The starting design is an antibody Fv, with a heavy chain (HC) and a light chain (LC), directed at a BrnT family toxin from Pseudomonadota. Every structure and outcome here is a computed prediction, and none comes from an assay.

Target: MDIEYDPAKDLANLAKHGLSLARAAELDVRAYIADDRFSEPRFRLYGYIDGEACCVAGTMRGETIRVISLRRAHAKEMRRYV

Starting design: VH: DVQLQESGPGLVKPSQSLSLTCSVTGYSITSGGSLNWIRQFPGNKLEWMGYINKNGFTRYNPSLKNRVSITRDTSKNQFFLKLNSVTAEDTARYYCTRPYLGTAYWGQGTLVTVSA VL: DIVMTQSQKFMSTSVGDRVSITCKASQNFGPMLAWYQQKPGQSPKLLIYSATKRATGVPDRFTGSGSGTDFTLTINNMKSEDLADYFCQQVTPSSQTFGAGTKLELK

Folding the sequences together gives this model.
């Protein structure tokens, strides 16, 4: 599945987390957590990028995931959700 | 209307490279959607090989990542598959595909046989 | 990789039946699942995307359902033109994998 993102959010994510949003395309997905509290449904994907535990937050836009954020996942999160 | 059509050699010798072209009509390959290669083996098993997106970024099946490359020529509205170091196990029908807004466009597929 | 298992290779059915084809995932990847129909000599045709949404032009007798790791394609009021192979596909960012398929046959 292809991804997209706001370039301004990509720059902010890189500054905050050291990861470009483009790298969400590399996520080996292990778990999906839905968040229906928003008018546009959001979700988190937990998994691995190059062996590192990561979390992608996003929403569906047609056949594409719009990536909101990408960060390293805490070990506790991985144990809880994966 | 959107059409995809595969072309290339039907016979490839082992250890050589397989090269295929997908010709796209009815839409610009830079305007949206991912452009995928999917193959179907004898016995009907389907395998996704990879895609190139509207911006030219690629993603490959991890089981193939060191053998496969996907490229495009936007001036000809074409994208390409290259698969290196083929064996008889690469014998399949090769499809180019484009998912788009609640549908998917598929070429008719082209049979490639890998044989000495 | 996420393994997609279609445990039924063949299903015998009759016109007018309700048919359910199952697909099980090795991991929870959410609703990023598609169902394809393929008739002999034809390319695969998208039926269902995002687990539950019918693709353009697909009759409403085709429904997708499921959550977690278990997904189902249901054909209500089965018709002779529905005799085909059916494949599920997971569609995540890093990879896409297909089930082995289920062939729908007449009794």
């Amino acid at each position: 599945m292809d991804i997209e993102y706001d370039p301004a959010k990509d720059l902010a994510n890189l500054a905050k987390h050291g990861l470009s949003l483009a790298r969400a395309a590399e996520l080996d997905v292990r778990a999906y957590i839905a968040d229906d509290r928003f008018s546009e449904p959001r979700f988190r994907l937990y998994g691995y990028i190059d062996g590192e535990a990561c979390c992608v937050a996003g929403t569906m836009r047609g056949e594409t995931i719009r990536v909101i954020s990408l960060r390293r996942a805490h070990a506790k999160e991985m144990r809880r959700y994966v | 209307d959107v059409q995809l059509q595969e072309s290339g050699p039907g016979l490839v010798k082992p250890s050589q490279s397989l090269s295929l072209t997908c010709s796209v009509t009815g839409y610009s390959i830079t305007s949206g959607g991912s452009l995928n290669w999917i193959r179907q083996f004898p016995g009907n098993k389907l395998e996704w090989m990879g895609y190139i997106n509207k911006n030219g970024f690629t993603r490959y099946n991890p089981s193939l990542k060191n053998r496969v490359s996907i490229t495009r020529d936007t001036s000809k509205n074409q994208f390409f598959l290259k698969l290196n170091s083929v064996t008889a196990e690469d014998t399949a029908r090769y499809y180019c595909t484009r998912p788009y807004l609640g549908t998917a466009y598929w070429g008719q597929g082209t049979l490639v046989t890998v044989s000495a | 990789d996420i393994v997609m298992t279609q445990s039924q290779k063949f299903m015998s059915t009759s016109v007018g039946d309700r048919v359910s084809i199952t697909c099980k995932a090795s991991q929870n990847f959410g609703p990023m699942l598609a169902w394809y129909q393929q008739k002999p000599g034809q390319s695969p045709k998208l039926l269902i995307y995002s687990a539950t949404k019918r693709a353009t032009g697909v009759p409403d007798r085709f429904t997708g359902s499921g959550s977690g790791t278990d997904f189902t394609l249901t054909i209500n009021n089965m018709k002779s033109e529905d005799l085909a192979d059916y494949f599920c596909q997971q569609v995540t960012p890093s990879s896409q994998t297909f089930g082995a398929g289920t062939k729908l046959e007449l009794k």

Numbering is sequential along each chain. The Fv sits over the target's N-terminus, where HC Tyr51 hydrogen-bonds to the Met1 backbone and HC Asn53 to Asp2. LC Met32, Val91 and Thr92 also gather around Met1, and LC Pro93 rests against target Ala25 and Ile65. Around the edge, HC Arg59 reaches the target's Ala25 backbone, HC Leu101 meets Gly62, and CDR-L1 lies along Arg30 and Tyr32.

## Variant 1

HC R59W/G102D is strongly disfavored by the calculation, which finds no reliable pose. Trp replaces the Arg that hydrogen-bonds to the target's Ala25 backbone, while Asp brings negative charge to a position grazing target Glu63. Either could be responsible.

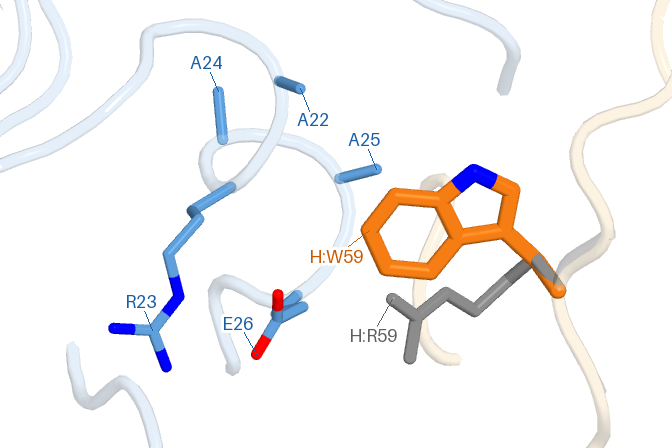
HC R59W on the earlier pose near target Ala25 and Glu26, with the old side chain gray, the new one orange and target residues blue. Dashes in these pictures mark polar contacts in a single prediction; only those that persist from model to model count as bonds in the text.

## Variant 2

The calculation favors LC P93L, which becomes the working design. Leu keeps Pro's contact with target Ile65 and trades Ala25 for Leu45, suggesting that the longer side chain reaches farther into a hydrophobic patch. LC Phe29 now meets target Val29 and Arg30, and target Asp2 exchanges its contacts with HC Tyr51 and Asn53 for a hydrogen bond from the HC Gly33 backbone.

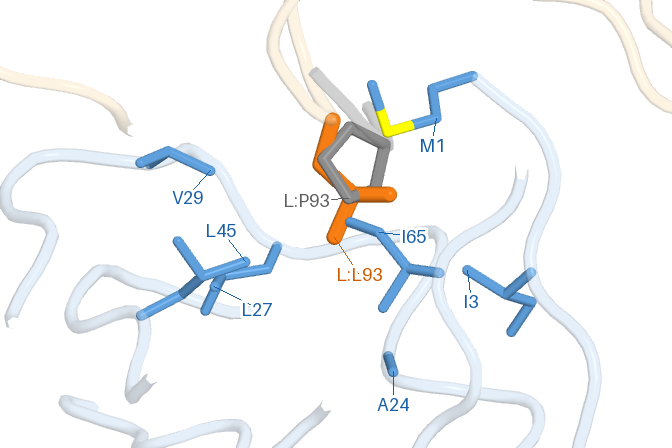
LC P93L with target Val29, Leu45 and Ile65.

## Variant 3

LC L93T is heavily disfavored, leaving no dependable pose. Shorter and more polar than Leu, Thr is probably a poor partner for target Leu45 and Ile65.

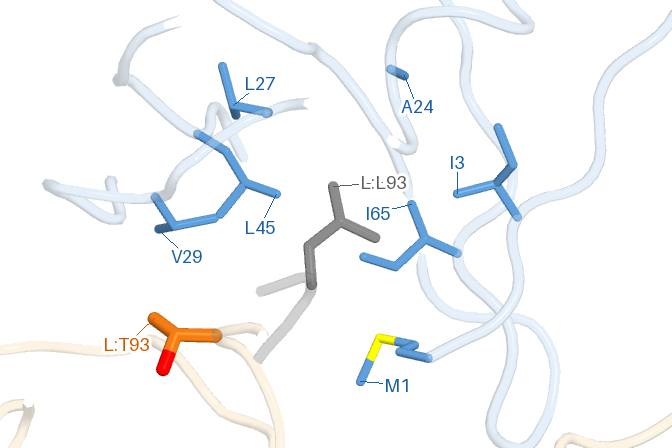
LC L93T on the earlier pose near target Leu45 and Ile65.

## Variant 4

HC K54H with LC G30L/V91I is also strongly disfavored, and its placement is uncertain. Beforehand, HC Lys54 only skims target Asp2 and Ile3, LC Gly30 skims Tyr32, and LC Val91 lies against Met1. The added LC bulk may crowd the interface, but no edit is tested alone.

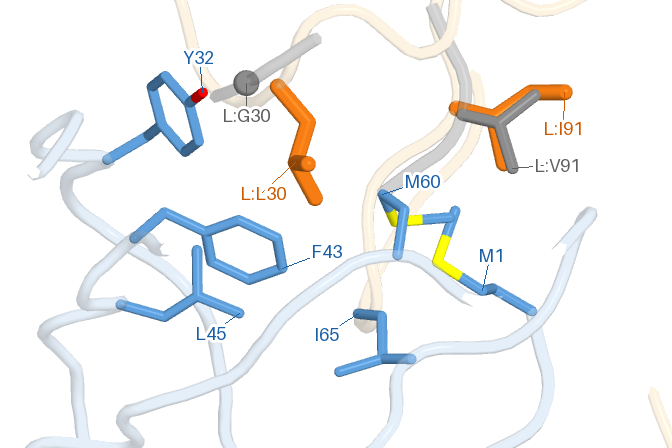
LC G30L/V91I near target Met1 and Tyr32.

## Variant 5

HC G33Q/P99N/Y100H is favored by the calculation and becomes the working design. Gln33 lies against target Asp2 in place of Gly's backbone hydrogen bond. Asn99 gives up Pro's contact with target Glu63 to hydrogen-bond to Asp2, and His100 settles against Glu63, which Tyr hardly reached. LC Gln27 also gains a hydrogen bond to the target's Arg30 backbone. Polar side chains plausibly suit this acidic surface, though the credit belongs to the set.

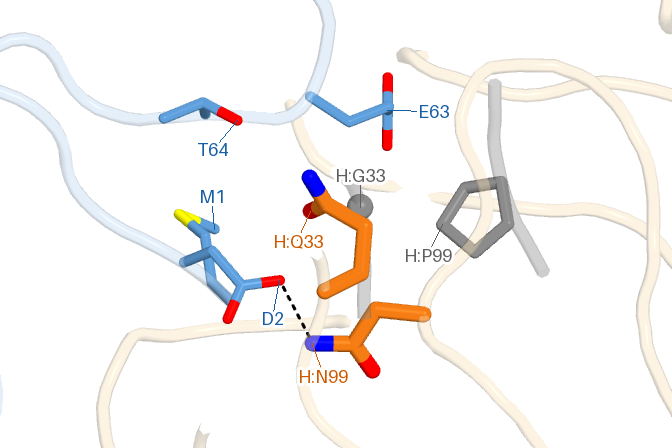
HC G33Q/P99N with target Asp2 and Glu63.

## Variant 6

The calculation disfavors LC N28F/M32W/Y49H. Phe28, like Asn, touches target Tyr32. Trp32 extends beyond target Met1 and Met60 to Tyr32, Phe43, Leu45 and Ile65. However, His49 loses Tyr's contact with target Glu63, and LC Phe29 leaves target Val29. The broader hydrophobic coverage does not add up to a better design.

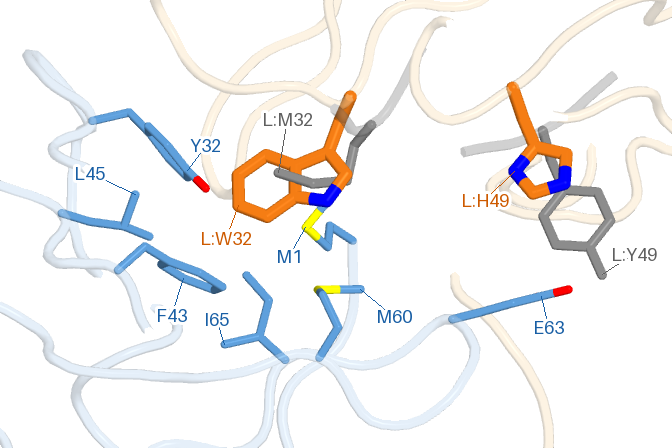
LC M32W/Y49H with target Phe43, Met60 and Glu63.

## Variant 7

HC R59V with LC L93I/S94I is disfavored by a wide margin and yields no trustworthy pose. In the working design, Arg59 hydrogen-bonds to the backbone of target Glu26 and Leu27, and Ser94 to that of Val29. Aliphatic side chains cannot make such bonds. Ile93 also changes the shape presented to target Met1, Val29, Leu45 and Ile65.

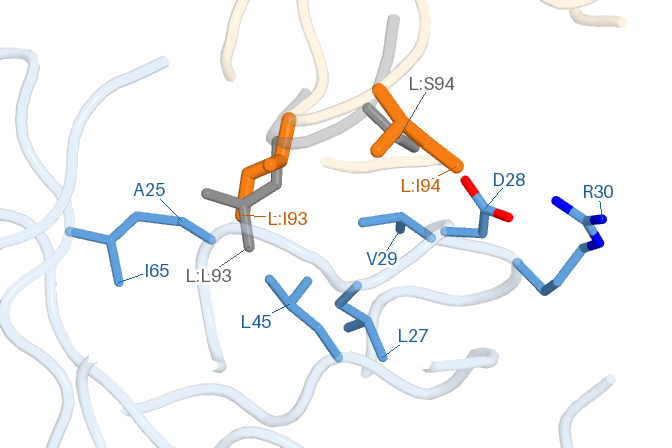
LC L93I/S94I on the earlier pose near target Asp28, Val29 and Leu45.

## Variant 8

HC S34D with LC T92L is strongly disfavored. Ser34 hydrogen-bonds to target Asp2 through both backbone and side chain, whereas Asp34 bonds to the Met1 backbone and puts a like charge beside Asp2. Leu92 reaches target Val29, Tyr32 and Leu45, where Thr made little contact, while LC Phe29 loses target Val29 and Arg30. Charge repulsion is the likelier cost.

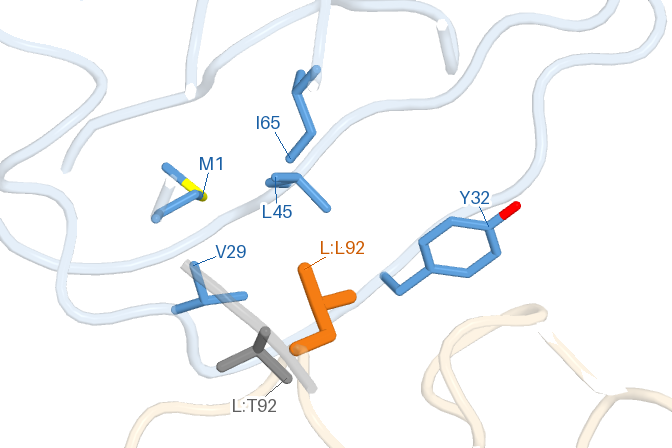
LC T92L with target Val29, Tyr32 and Leu45.

## Variant 9

The calculation disfavors HC R59I with LC M32I. Ile59 leans on target Glu26 without Arg's backbone hydrogen bonds, while Ile32 keeps Met's partners, target Met1 and Met60. The missing bonds may matter, although LC Phe29 also loses its hold on target Val29 and Arg30.

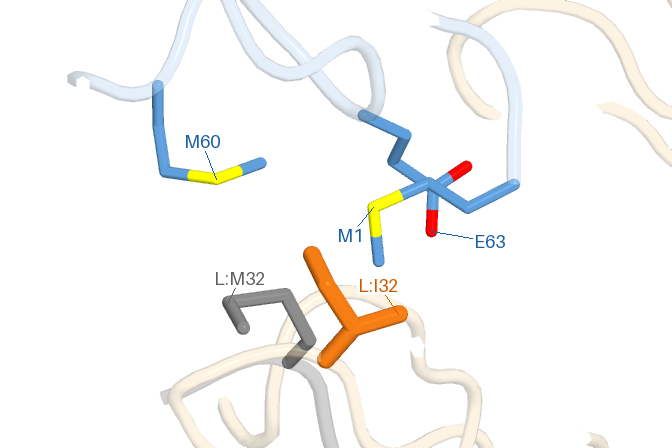
LC M32I with target Met1 and Met60.

## Variant 10

HC S34N with LC Y49H/L93R is sharply disfavored, with no credible pose. The edits alter Ser34's bonding to target Asp2, replace the Tyr beside target Glu63, and put a charge at the hydrophobic patch. Their effects cannot be separated.

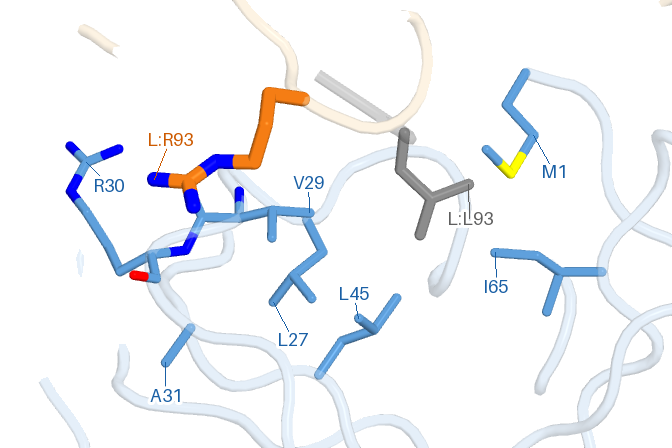
LC L93R on the earlier pose near target Val29, Leu45 and Ile65.

## Variant 11

On its own, HC S34D is strongly disfavored, and the pose becomes unreliable. A carboxylate replaces the hydroxyl bonded to target Asp2, presumably turning attraction into repulsion. This edit could be enough to explain variant 8.

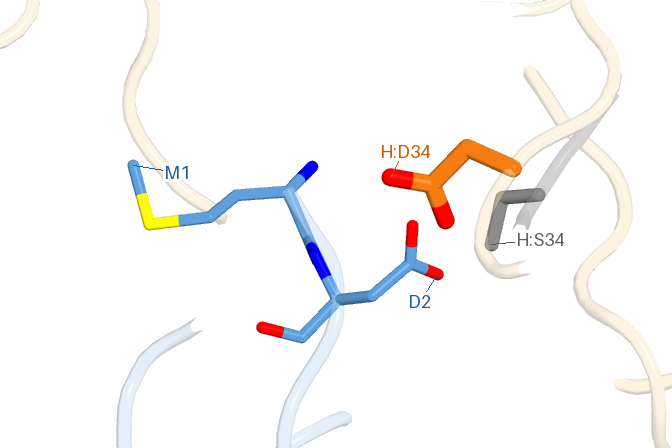
HC S34D on the earlier pose beside target Met1 and Asp2.

## Variant 12

HC S34Y/F57I with LC Y49G is heavily disfavored by the calculation. Tyr34 contacts target Met1 and bonds to its backbone, but abandons Asp2. Ile57 and Gly49 scarcely reach target Glu26 and Glu63, respectively, which the original aromatic rings covered. All three losses may contribute.

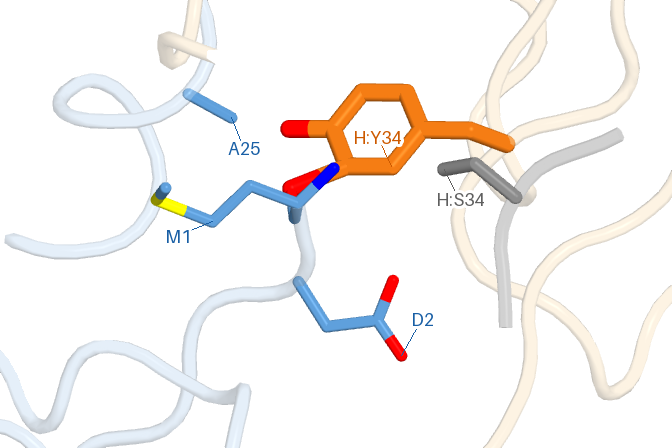
HC S34Y with target Met1 and Asp2.

## Variant 13

The calculation strongly disfavors LC Q27D/N28W and cannot place it with confidence. Asp lacks the donor group Gln offers the target's Arg30 backbone, and Trp may be too bulky where Asn lies against target Tyr32.

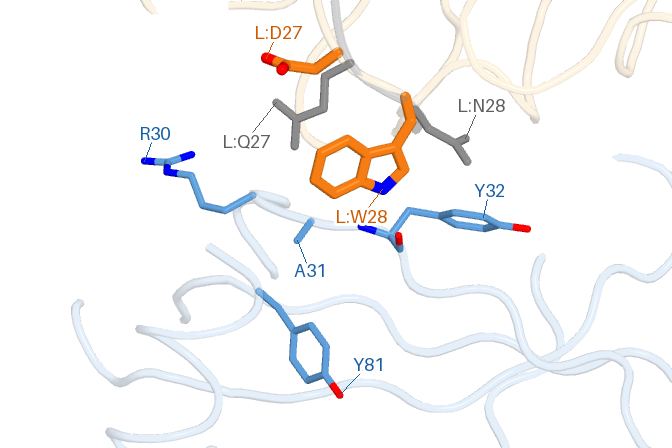
LC Q27D/N28W on the earlier pose near target Arg30 and Tyr32.

## Variant 14

HC H100K with LC L93F is disfavored by a large margin. Despite its complementary charge, Lys100 hardly meets target Glu63, which His contacted. Phe93 leaves target Met1, Leu45 and Ile65 to lie along Val29, Arg30 and Ala31, and LC Met32 and Val91 lose Met1 as well. The ring may not fit where Leu does.

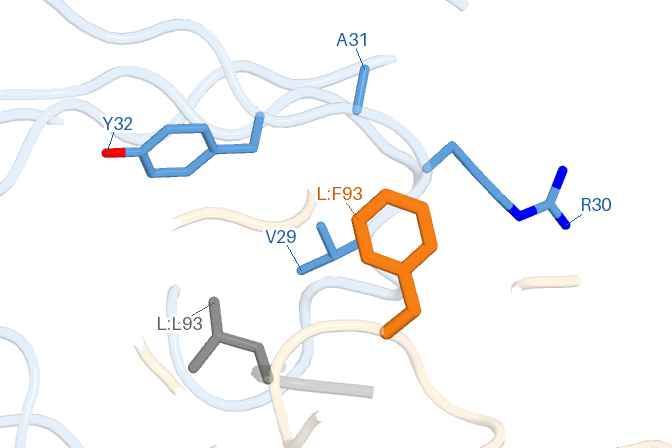
LC L93F near target Val29, Arg30 and Ala31, with the old binder laid onto the new pose.

## Variant 15

LC L93S is strongly disfavored. Ser makes no lasting contact, the pose moves, and LC Met32 and Val91 come away from target Met1. As with Thr, a small polar side chain seems unable to anchor this loop.

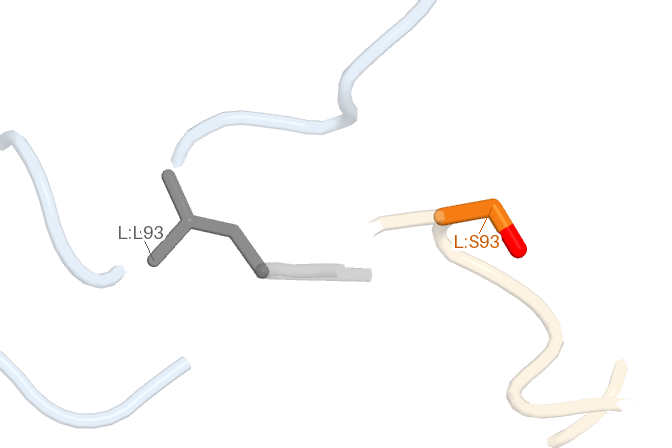
LC L93S, with the old binder laid onto the new pose and no target residue near enough to draw.

## Variant 16

The calculation heavily disfavors HC S34R with LC G30Y/M32L, and no convincing pose emerges. Arg could complement target Asp2 but is far larger than Ser. Tyr30 adds bulk near target Tyr32, and Leu32 reshapes the contact with Met1 and Met60. Crowding is a possible cause.

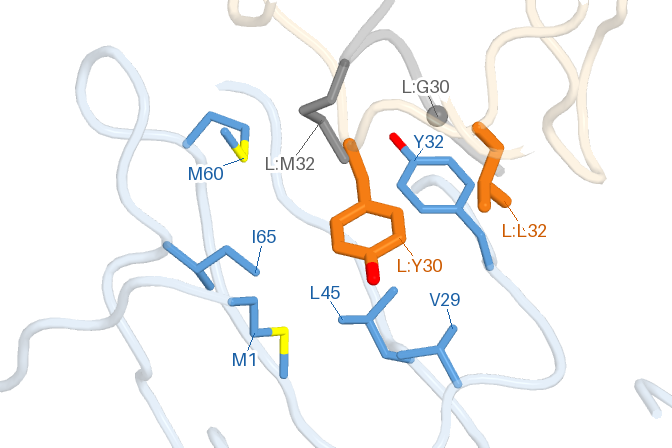
LC G30Y/M32L near target Met1, Tyr32 and Met60.

## Variant 17

LC F29V/T92L is favored and becomes the working design. LC Val29 gives up Phe's contacts with target Val29 and Arg30 and only brushes Tyr32. Leu92 fills in against target Val29, Tyr32 and Leu45, as in variant 8, now with HC Ser34 intact. The smaller residue at LC position 29 may make room for it, though neither edit is isolated. LC Met32, Val91 and Leu93 release target Met1, while HC Tyr51 bonds to its backbone. HC Arg59 reaches target Asp28, and the HC His100 backbone bonds to Glu63.

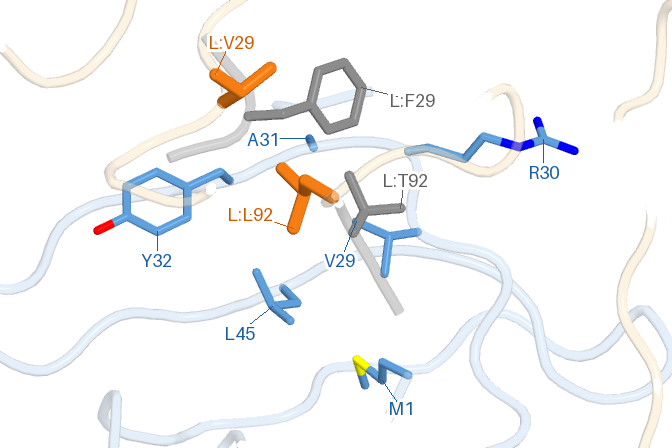
LC F29V/T92L with target Val29, Arg30, Tyr32 and Leu45.

## The resulting design

Variant 17 is the best overall, carrying HC G33Q/P99N/Y100H and LC F29V/T92L/P93L. The calculation strongly favors it over the start and models its interface with confidence.

Final design: VH: DVQLQESGPGLVKPSQSLSLTCSVTGYSITSGQSLNWIRQFPGNKLEWMGYINKNGFTRYNPSLKNRVSITRDTSKNQFFLKLNSVTAEDTARYYCTRNHLGTAYWGQGTLVTVSA VL: DIVMTQSQKFMSTSVGDRVSITCKASQNVGPMLAWYQQKPGQSPKLLIYSATKRATGVPDRFTGSGSGTDFTLTINNMKSEDLADYFCQQVLLSSQTFGAGTKLELK

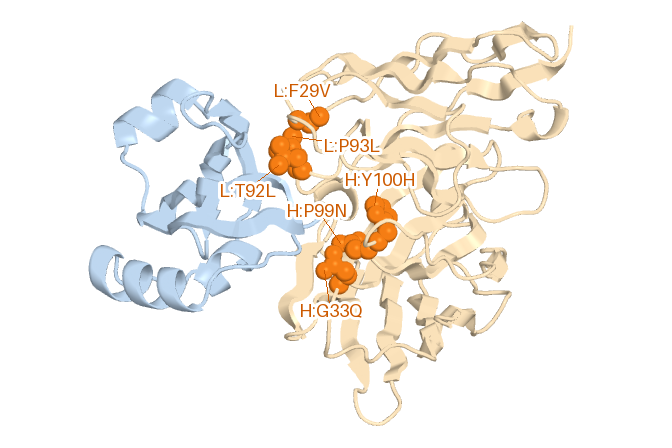
The final complex, with the target pale blue, the binder pale orange and side chains changed from the start as orange spheres.

## What this target wants

The predictions favor neutral hydrogen-bond donors around target Asp2, supplied by HC Gln33, Ser34 and Asn99. They also favor medium-sized hydrophobic side chains on the nonpolar face. In the final model, LC Leu92 covers target Val29, Tyr32 and Leu45, LC Leu93 sits against Val29 and Arg30, and LC Met32 meets Phe43, Met60 and Ile65.

At the rim, the favored design keeps HC Arg59, which bonds to the target's Glu26 backbone and forms a salt bridge with Asp28. LC Ser94 also bonds to Asp28, and LC Gln27 to the Arg30 backbone. The rings of HC Phe57 and LC Tyr49 cover target Glu26 and Glu63, while the backbone of HC His100 and Leu101 bonds to Glu63.

The clearest things to avoid, each disfavored as a lone edit, are Asp at HC position 34 and Ser or Thr at LC position 93. More tentatively, since these appear only in combinations, the predictions argue against replacing HC Arg59 with a hydrophobic residue, removing LC Tyr49, or adding bulk at LC positions 28 and 30.